# A nanobody against a Prevotellaceae exonuclease

The target is an exonuclease from Prevotellaceae, or possibly one domain of it. The nanobody's site is a mostly helical surface, bordered by strands and loops.

Target sequence: MSSFQKYLFFDTETTGIPQNYKAPCTDINNWPRLIQLGWLLTDAEGQILSEGNHIVRPEGFEIPKAASDVHGITTEIALAEGQSLLDVIFAFGTDLNRSDCVVGHNLDYDLHVLGAEYVRLGYDSRIMFARPTLCTMQATIDYCNIPGAYGPKWPKLMELYTKLFGKGFDGAHDAMADIVATKECFFELLRRGIVRLQ

Starting nanobody: QVQLVESGGGLVQPGGRLRLSCAASGFTGPIGAMQWYRQSPGTERELVAAIYTLGGITDYGDSVKGRFTISRDNAKTTVYLEMNSLKPEDTATYYCSAVAGFVQYWGRGTQVTVSS

The two are predicted to dock like this:
């Protein structure tokens, strides 16, 4: 169980939300487009071995204002600063291939967004699901125990972080801030025995 | 059918330089990444450098940044590793790797020894 030596943390910024959260990656018109991909590869102690942070050039589409209002990346910025999707996916794939376990907050969404991009490039999306995963959101619903209309709500990353550390994190202007916060939450959850790896 | 053939390894003095080459053949589709890894006895294989499809992204291991440069020929079938300011710690077997269709292929390796 605790044989994992390397962990991959990643997060996406996108053009929006899917129409159906249960659709497969092959339903490419359902899933939003990748605009930014950030990741950290760590060892078992949380030391950073590698990282990436890349805006993706939007080829054949524009970024809606509703999306850019959230993440700050306009079509103009992404055309000027973005890397090709293919280069970003292979750079991410280098660290994904080195990892034993994939971690994120609300991870299934990010896995499907990337999986749909694999499908659009003509590749098999199953690579995104081939490794053990841990979603810090799903794993901590009961731990956070935040009241909701139908039982404990799904915790936001900031809610989980604040419960663990007694303070928030600064992230408004740091493209990697959510990924670092997720990493810190994950290793603290392991240390406290709140989550266990398969 | 798929082959990756490394060359350019050898014995060099500290502070010296070497250029490694890797020729790729037998691939039926585009190569998405070409990479150099190295391994010393008793250690795990570590990423040294990578260059991706269009060349807009390159990656380097922390211990080689500023000293090593990865590049590729115009045909995108040969990758190079220019190694400068070599140190005894750079002594290892250097492996070429290529990723095509998200399958990783490996060469047999070439030995680099940095010793006075």
């Amino acid at each position: 169980m605790s044989s994992f030596q390397k962990y991959l943390f990643f997060d996406t910024e996108t053009t929006g939300i899917p129409q159906n959260y249960k659709a497969p990656c092959t339903d490419i018109n359902n899933w939003p487009r990748l605009i930014q991909l950030g990741w950290l590869l760590t060892d078992a102690e949380g030391q950073i071995l590698s990282e990436g942070n890349h805006i993706v050039r939007p080829e054949g589409f524009e970024i809606p204002k509703a999306a850019s209002d959230v993440h700050g990346i306009t079509t103009e910025i992404a055309l000027a600063e973005g890397q090709s999707l293919l280069d970003v996916i292979f750079a991410f794939g280098t660290d994904l291939n080195r990892s034993d376990c994939v971690v994120g907050h609300n991870l299934d969404y990010d896995l499907h967004v990337l999986g749909a991009e694999y499908v659009r490039l003509g590749y098999d999306s199953r690579i995104m699901f081939a490794r053990p995963t841990l979603c810090t959101m799903q794993a901590t619903i009961d731990y956070c125990n935040i009241p909701g209309a139908y039982g404990p709500k799904w915790p936001k990353l900031m809610e989980l972080y604040t419960k663990l550390f007694g303070k928030g994190f600064d992230g408004a202007h740091d493209a990697m801030a959510d990924i670092v916060a997720t990493k810190e939450c994950f290793f603290e959850l392991l240390r406290r025995g709140i989550v266990r790896l398969q | 059918q798929v082959q990756l053939v490394e060359s350019g390894g050898g014995l060099v003095q500290p502070g010296g330089r070497l250029r490694l080459s890797c020729a790729a053949s037998g691939f039926t589709g585009p190569i998405g990444a070409m990479q150099w890894y190295r391994q010393s006895p008793g250690t795990e294989r570590e990423l040294v450098a990578a260059i991706y499809t269009l060349g807009g992204i390159t990656d380097y291991g922390d211990s080689v940044k500023g000293r090593f440069t990865i590049s590729r020929d115009n045909a995108k079938t040969t990758v190079y590793l220019e190694m400068n300011s070599l140190k005894p710690e750079d002594t290892a077997t250097y492996y070429c790797s290529a990723v095509a269709g998200f399958v990783q292929y490996w060469g047999r390796g070439t030995q680099v020894t940095v010793s006075s």

All structures and binding outcomes here come from computation, and none has been measured. Residues are numbered sequentially along each chain, without an antibody numbering scheme.

The site includes target Leu86, Asp87, Phe90, Ala91 and Thr94 along a helix, with Tyr118, Tyr123 and Ile127 nearby. Each round makes one edit to the parent, the best nanobody so far, and is judged against it.

## CDR2 beside target Asp87

Round 1. Binder Leu54 lies against target Asp87 and hydrogen-bonds to it through the backbone. What does p.Leu54Ser do?

Result: The variant ranks better and becomes the parent. Ser54 keeps the backbone bond and adds a side-chain hydrogen bond to Asp87. Elsewhere, binder Phe102 reaches target Ile127, while binder Gly56 loses its backbone bond to Asp87. The gain may owe as much to removing a bulky, greasy group beside a carboxylate as to the new bond.

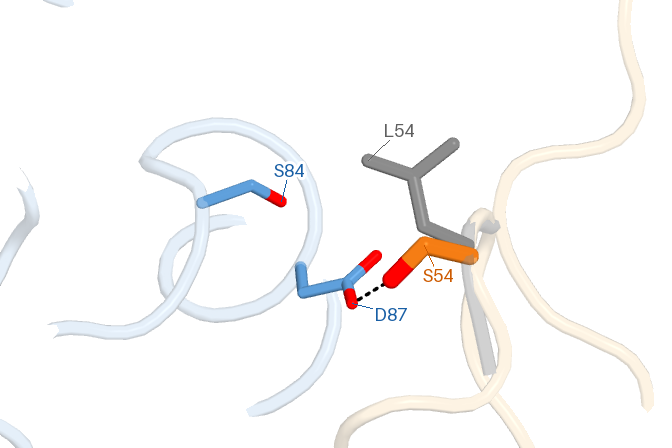
The p.Leu54Ser edit, with the old side chain in gray, the new one in orange, and target Ser84 and Asp87 in blue. Only one of the repeated predictions is pictured each time, with dashes for its possible hydrogen bonds; some don't hold up in repeat predictions, and the text doesn't count them.

Round 2. Binder Ser54 bonds to target Asp87 through both backbone and hydroxyl. How does p.Ser54Ala fare?

Result: The ranking is about the same, and the parent keeps serine. Ala54 retains the backbone bond, binder Gly55 and Gly56 gain backbone bonds to Asp87, and binder Phe102 loses target Ile127. The hydroxyl appears dispensable, suggesting that small size is what counts here.

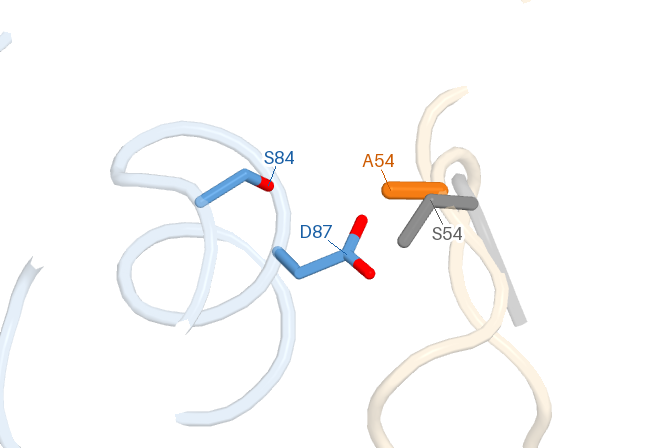
The p.Ser54Ala edit beside target Ser84 and Asp87.

## CDR1 and CDR2 along the helix

Round 3. Binder Ala33, in CDR1, grazes target Phe90. What follows from p.Ala33Thr?

Result: A large predicted loss follows, with no reliable placement of the nanobody. Threonine branches close to the backbone and may need more room than the space beside Phe90 allows.

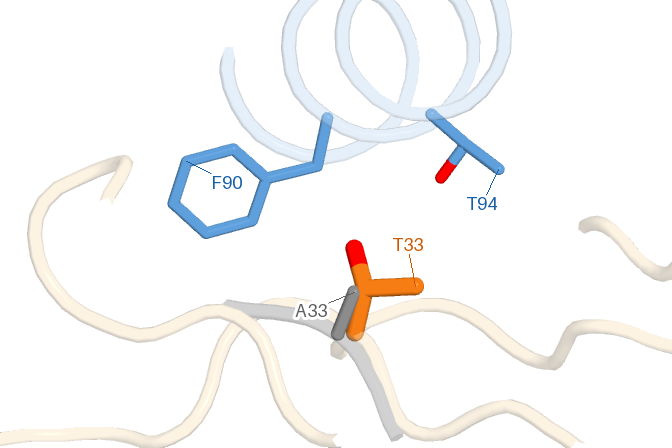
The p.Ala33Thr edit with target Phe90 and Thr94.

Round 4. Binder Gly55 makes only glancing contact with target Asp87. How does p.Gly55Tyr compare?

Result: It ranks far worse, and the complex is too uncertain to read contacts from. Glycine permits turns that other residues resist, so tyrosine may strain the loop or simply crowd it.

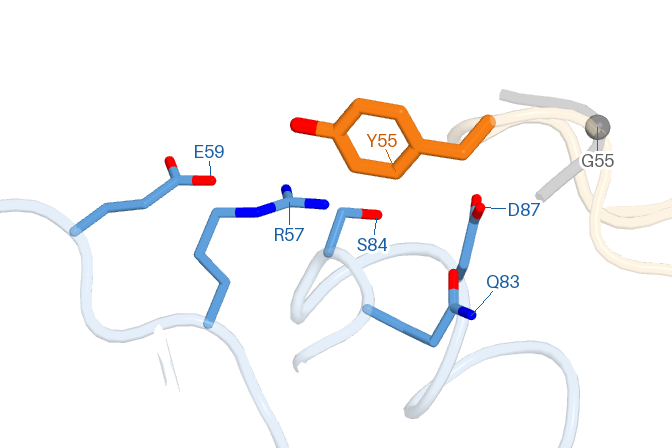
The p.Gly55Tyr variant overlaid on the parent's pose, near target Arg57, Glu59, Gln83 and Asp87.

Round 5. Binder Thr53 rests against target Leu86 and makes a backbone hydrogen bond to target Asp87. What happens with p.Thr53Trp?

Result: The predicted loss is large. The nanobody shifts, leaving Trp53 just brushing Asp87. Binder Ile57 loses target Ala91, and binder Phe102 loses target Ile127. The indole probably cannot fit, and the displacement it causes seems to spread as far as CDR3.

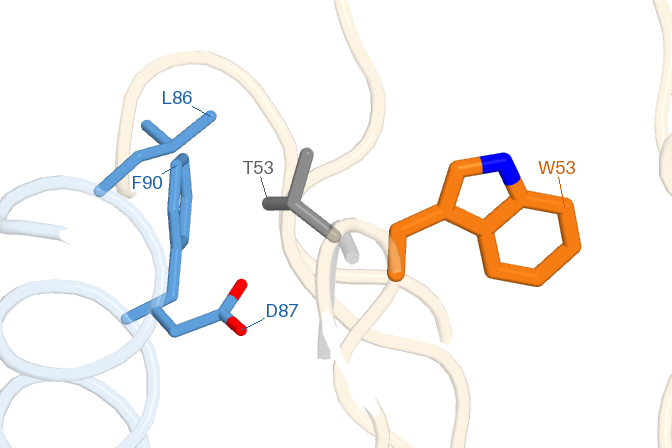
The p.Thr53Trp edit with target Leu86, Asp87 and Phe90.

Round 6. Binder Tyr52 lies across target Asp87, Phe90, Ala91 and Thr94, and hydrogen-bonds to Thr94. What does p.Tyr52Arg do?

Result: This variant ranks far worse and has no dependable bound structure. Arginine can donate hydrogen bonds, but its flexible, charged chain is probably a poor substitute for a broad ring against the helix.

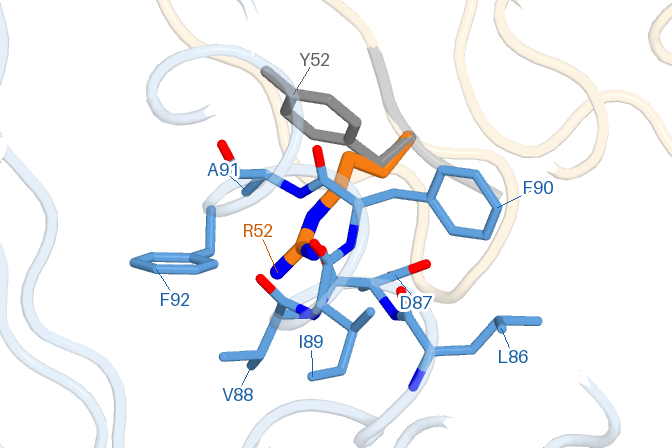
The p.Tyr52Arg variant overlaid on the parent's pose, with target Leu86 through Phe92.

Round 7. Binder Ile57 contacts target His54, Gln83, Asp87, Val88 and Ala91. How does p.Ile57Ala fare?

Result: It brings a large predicted loss, and the nanobody's position becomes uncertain. Isoleucine spans the gap between the helix and the neighbouring strand and loop, a space that alanine likely leaves unfilled.

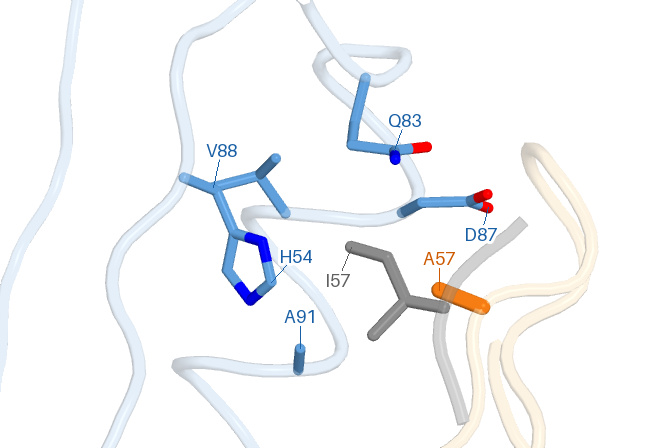
The p.Ile57Ala variant overlaid on the parent's pose, with target His54, Gln83, Asp87, Val88 and Ala91.

## CDR3 at the aromatic patch

Round 8. Binder Phe102 sits among target Ile89, Phe90, Tyr118, Tyr123 and Ile127. What comes of p.Phe102Tyr?

Result: The two rank about level, so the parent stands. Tyr102 gives up those neighbours and lies against target Asp124, perhaps because its hydroxyl prefers more polar surroundings. That this costs so little suggests the phenyl ring contributes less than its contacts imply.

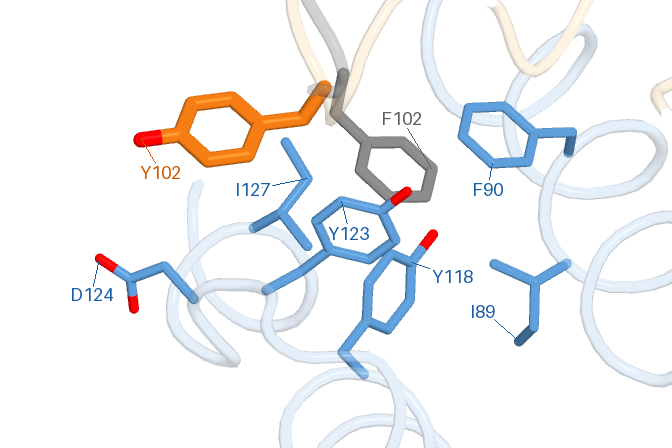
The p.Phe102Tyr edit with target Ile89, Phe90, Tyr118, Tyr123, Asp124 and Ile127.

Round 9. Binder Phe102 still occupies the patch around target Phe90 and Tyr118. What about p.Phe102Asp?

Result: Aspartate ranks far worse, with no trustworthy model of the complex. A likely cause is the cost of stripping water from a carboxylate on a largely nonpolar surface, possibly compounded by repulsion from target Asp124.

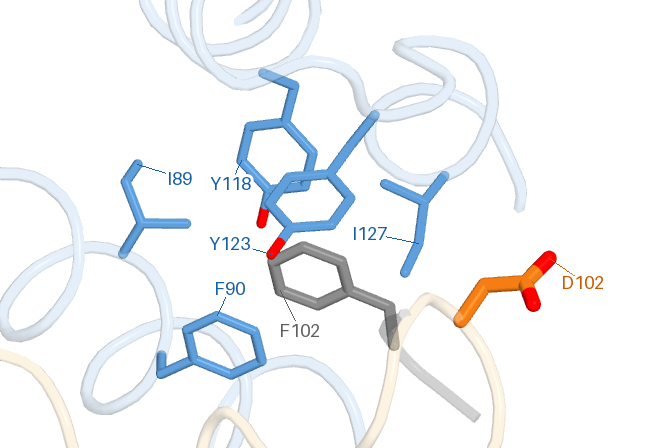
The p.Phe102Asp variant overlaid on the parent's pose, with target Ile89, Phe90, Tyr118, Tyr123 and Ile127.

## The loops facing target Leu86, Asp87 and Phe90

Round 10. Binder Thr53 meets target Leu86, and its backbone bonds to target Asp87. How does p.Thr53Ala compare?

Result: There is essentially no change, and threonine stays. Ala53 nestles against Leu86 and Asp87. Its backbone bond is gone, but binder Gly56 gains one to Asp87. A methyl group seems enough to fill this spot.

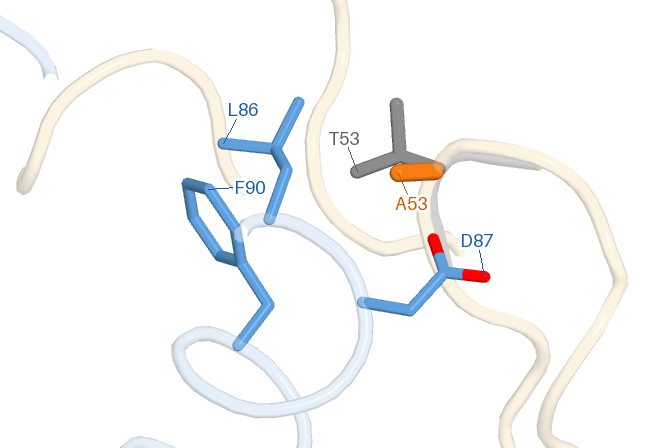
The p.Thr53Ala edit with target Leu86, Asp87 and Phe90.

Round 11. Binder Gly32 is in faint contact with target Phe90. What does p.Gly32Ala do?

Result: The edit gives a large predicted loss and leaves the docking unresolved. That faint contact does not explain it. The added methyl may crowd CDR1 or disfavor a backbone shape that glycine allows.

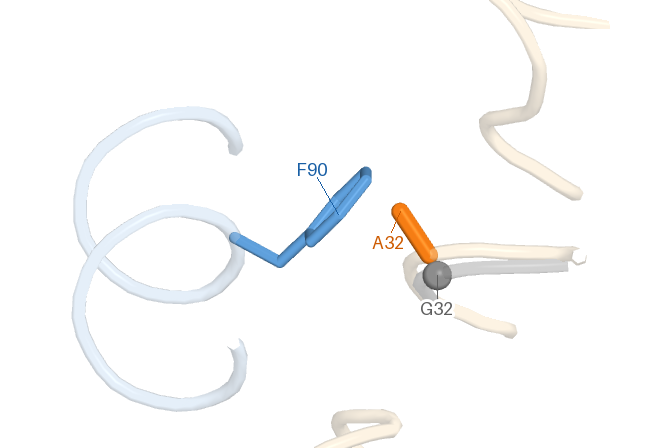
The p.Gly32Ala variant overlaid on the parent's pose, beside target Phe90.

Round 12. Binder Thr53 has its contact with target Leu86 and its backbone bond to target Asp87. What follows from p.Thr53Gly?

Result: Glycine ranks far worse. It only skims Asp87, while neighbouring binder Tyr52 loses its packing against Asp87 and its hydrogen bond to target Thr94. Taken with alanine and tryptophan, this suggests that position 53 needs a small side chain to meet Leu86 and steady the loop.

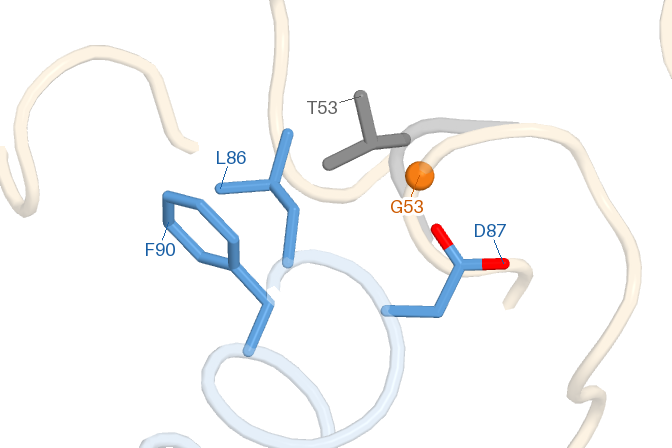
The p.Thr53Gly edit with target Leu86, Asp87 and Phe90.

Round 13. Binder Ser54 holds target Asp87 through backbone and side-chain hydrogen bonds. How does p.Ser54Lys fare?

Result: The outcome is a large predicted loss, without a credible bound arrangement. Although lysine could in principle pair with aspartate, it is probably too long for such close quarters. That fits the preference for serine or alanine over leucine.

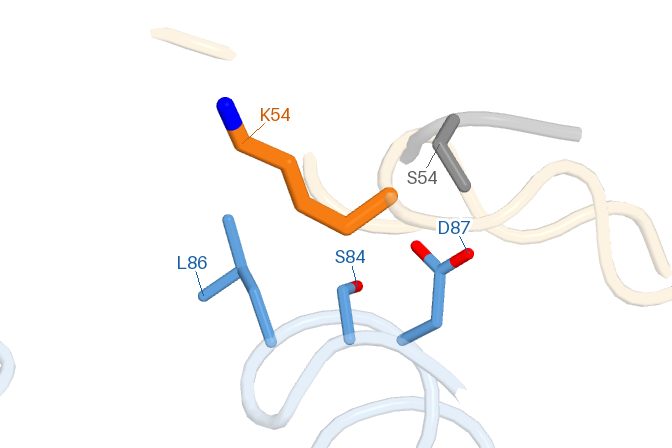
The p.Ser54Lys variant overlaid on the parent's pose, with target Ser84, Leu86 and Asp87.

Round 14. Binder Tyr52 covers target Asp87, Phe90 and Ala91 and bonds to target Thr94. What happens with p.Tyr52Asp?

Result: It ranks far worse, and no clear binding mode emerges. Aspartate is likely too short to replace the ring, and it would bring negative charge near Asp87.

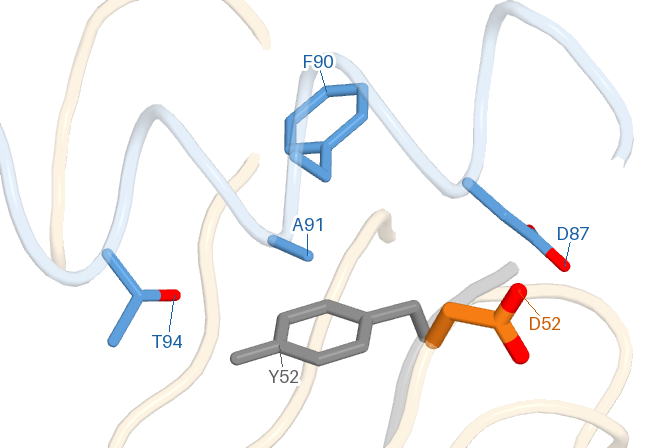
The p.Tyr52Asp variant overlaid on the parent's pose, with target Asp87, Phe90, Ala91 and Thr94.

Round 15. Binder Gly55 sits just within reach of target Asp87. What comes of p.Gly55Lys?

Result: Lysine brings a large predicted loss, and the nanobody cannot be placed reliably. Since aromatic and positively charged replacements both fare badly, the turn probably depends on glycine's compactness or backbone freedom.

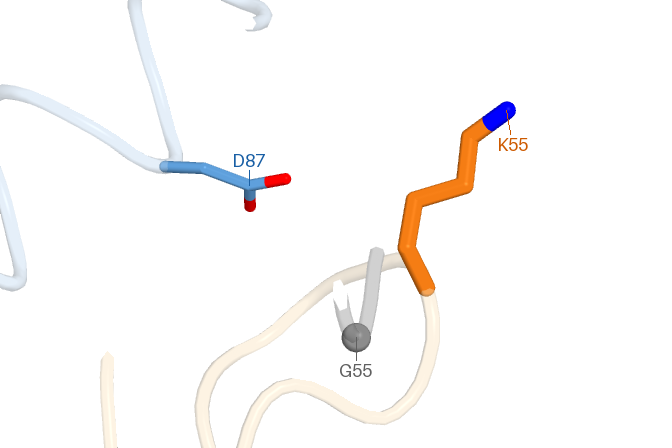
The p.Gly55Lys edit beside target Asp87.

## CDR3 beside target Tyr118 and Ile127

Round 16. Binder Phe102 touches target Ile89, Phe90, Tyr118, Tyr123 and Ile127. What does p.Phe102Thr do?

Result: This is a predicted gain, and Thr102 joins Ser54 in the new parent. Threonine keeps contact with only Tyr118 and Ile127, so the contacts alone do not explain the improvement. A compact, uncharged residue may settle here more easily than either ring, without aspartate's charge penalty.

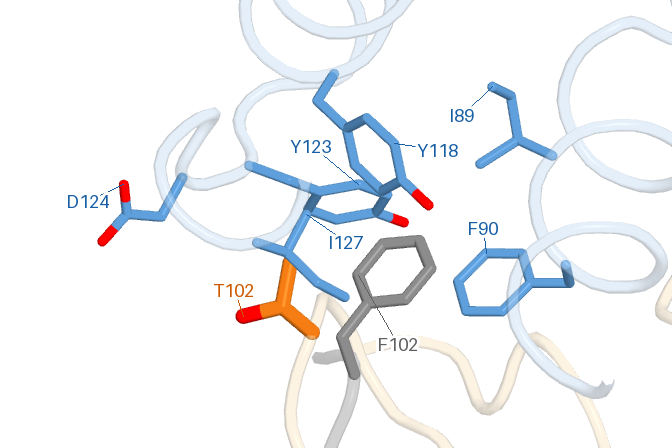
The p.Phe102Thr edit with target Ile89, Phe90, Tyr118, Tyr123, Asp124 and Ile127.

## CDR2 from target Gln83 to Thr94

Round 17. Binder Gly56 lightly brushes target Gln83 and Asp87. How does p.Gly56Arg compare?

Result: Arginine ranks better and is carried into the parent. Arg56 likewise only brushes Gln83 and Asp87, and binder Ile57 loses target Val88 and Ala91. No new contact accounts for the gain, though longer-range attraction to acidic Asp87 is one possibility.

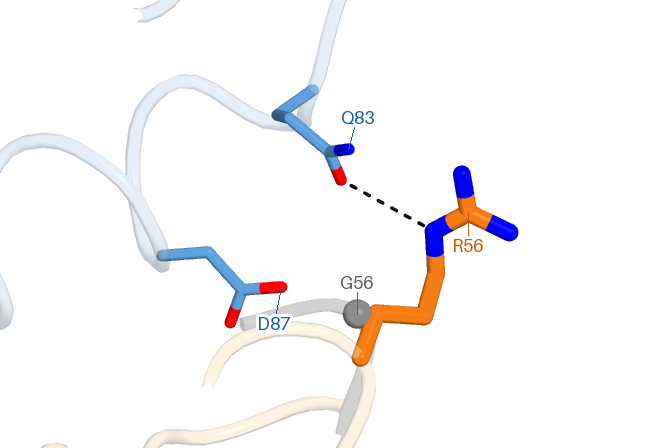
The p.Gly56Arg edit with target Gln83 and Asp87.

Round 18. Binder Tyr52 spans target Asp87, Phe90, Ala91 and Thr94, with a hydrogen bond to Thr94. What follows from p.Tyr52Gly?

Result: The variant ranks far worse, with no convincing bound structure. As with arginine and aspartate, the simplest reading is that the interface relies on tyrosine's fit against the helix.

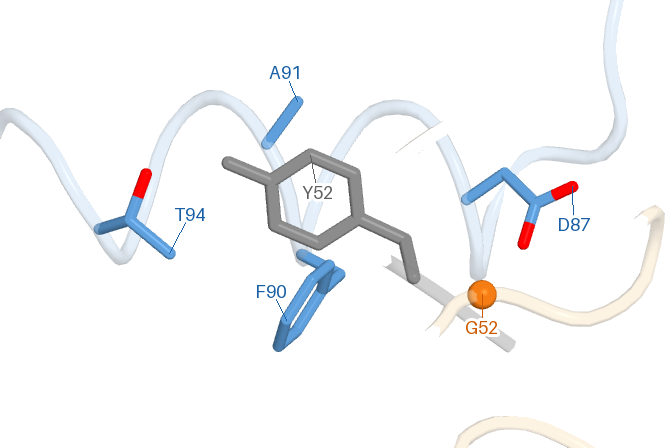
The p.Tyr52Gly variant overlaid on the parent's pose, with target Asp87, Phe90, Ala91 and Thr94.

## The whole interface

The best design combines p.Leu54Ser, p.Gly56Arg and p.Phe102Thr. It ranks far better than the start, and its interface is predicted with confidence.

Final nanobody: QVQLVESGGGLVQPGGRLRLSCAASGFTGPIGAMQWYRQSPGTERELVAAIYTSGRITDYGDSVKGRFTISRDNAKTTVYLEMNSLKPEDTATYYCSAVAGTVQYWGRGTQVTVSS

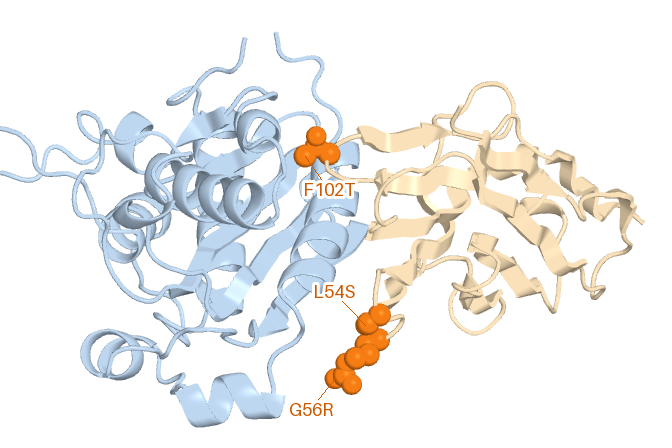
The final complex, with the target in pale blue, the binder in pale orange, and side chains that differ from the start as orange spheres.

The predictions favor a CDR2 fitted closely to the target helix, with binder Tyr52 across target Phe90 and Thr94, binder Ile57 against target His54 and Gln83, and the loop's backbone bonded to target Asp87. Around this core, binder Ala33 and Val99 meet target Phe90, and binder Gln35 hydrogen-bonds to target Thr94. In the binder's framework, Leu47 lies against target Thr94 and Arg98, and Glu44 forms a salt bridge with target Lys6. Of these surrounding residues, only Ala33 is tested.

On the binder, the predictions favor threonine or alanine at 53, serine or alanine at 54, arginine over glycine at 56, and an uncharged residue at 102, where threonine is the best of those tried. They disfavor replacing Tyr52, shortening Ile57, glycine or tryptophan at 53, lysine at 54 and aspartate at 102. They also favor leaving Gly32, Ala33 and Gly55 small, since light contact with this target need not mean there is room for a larger side chain.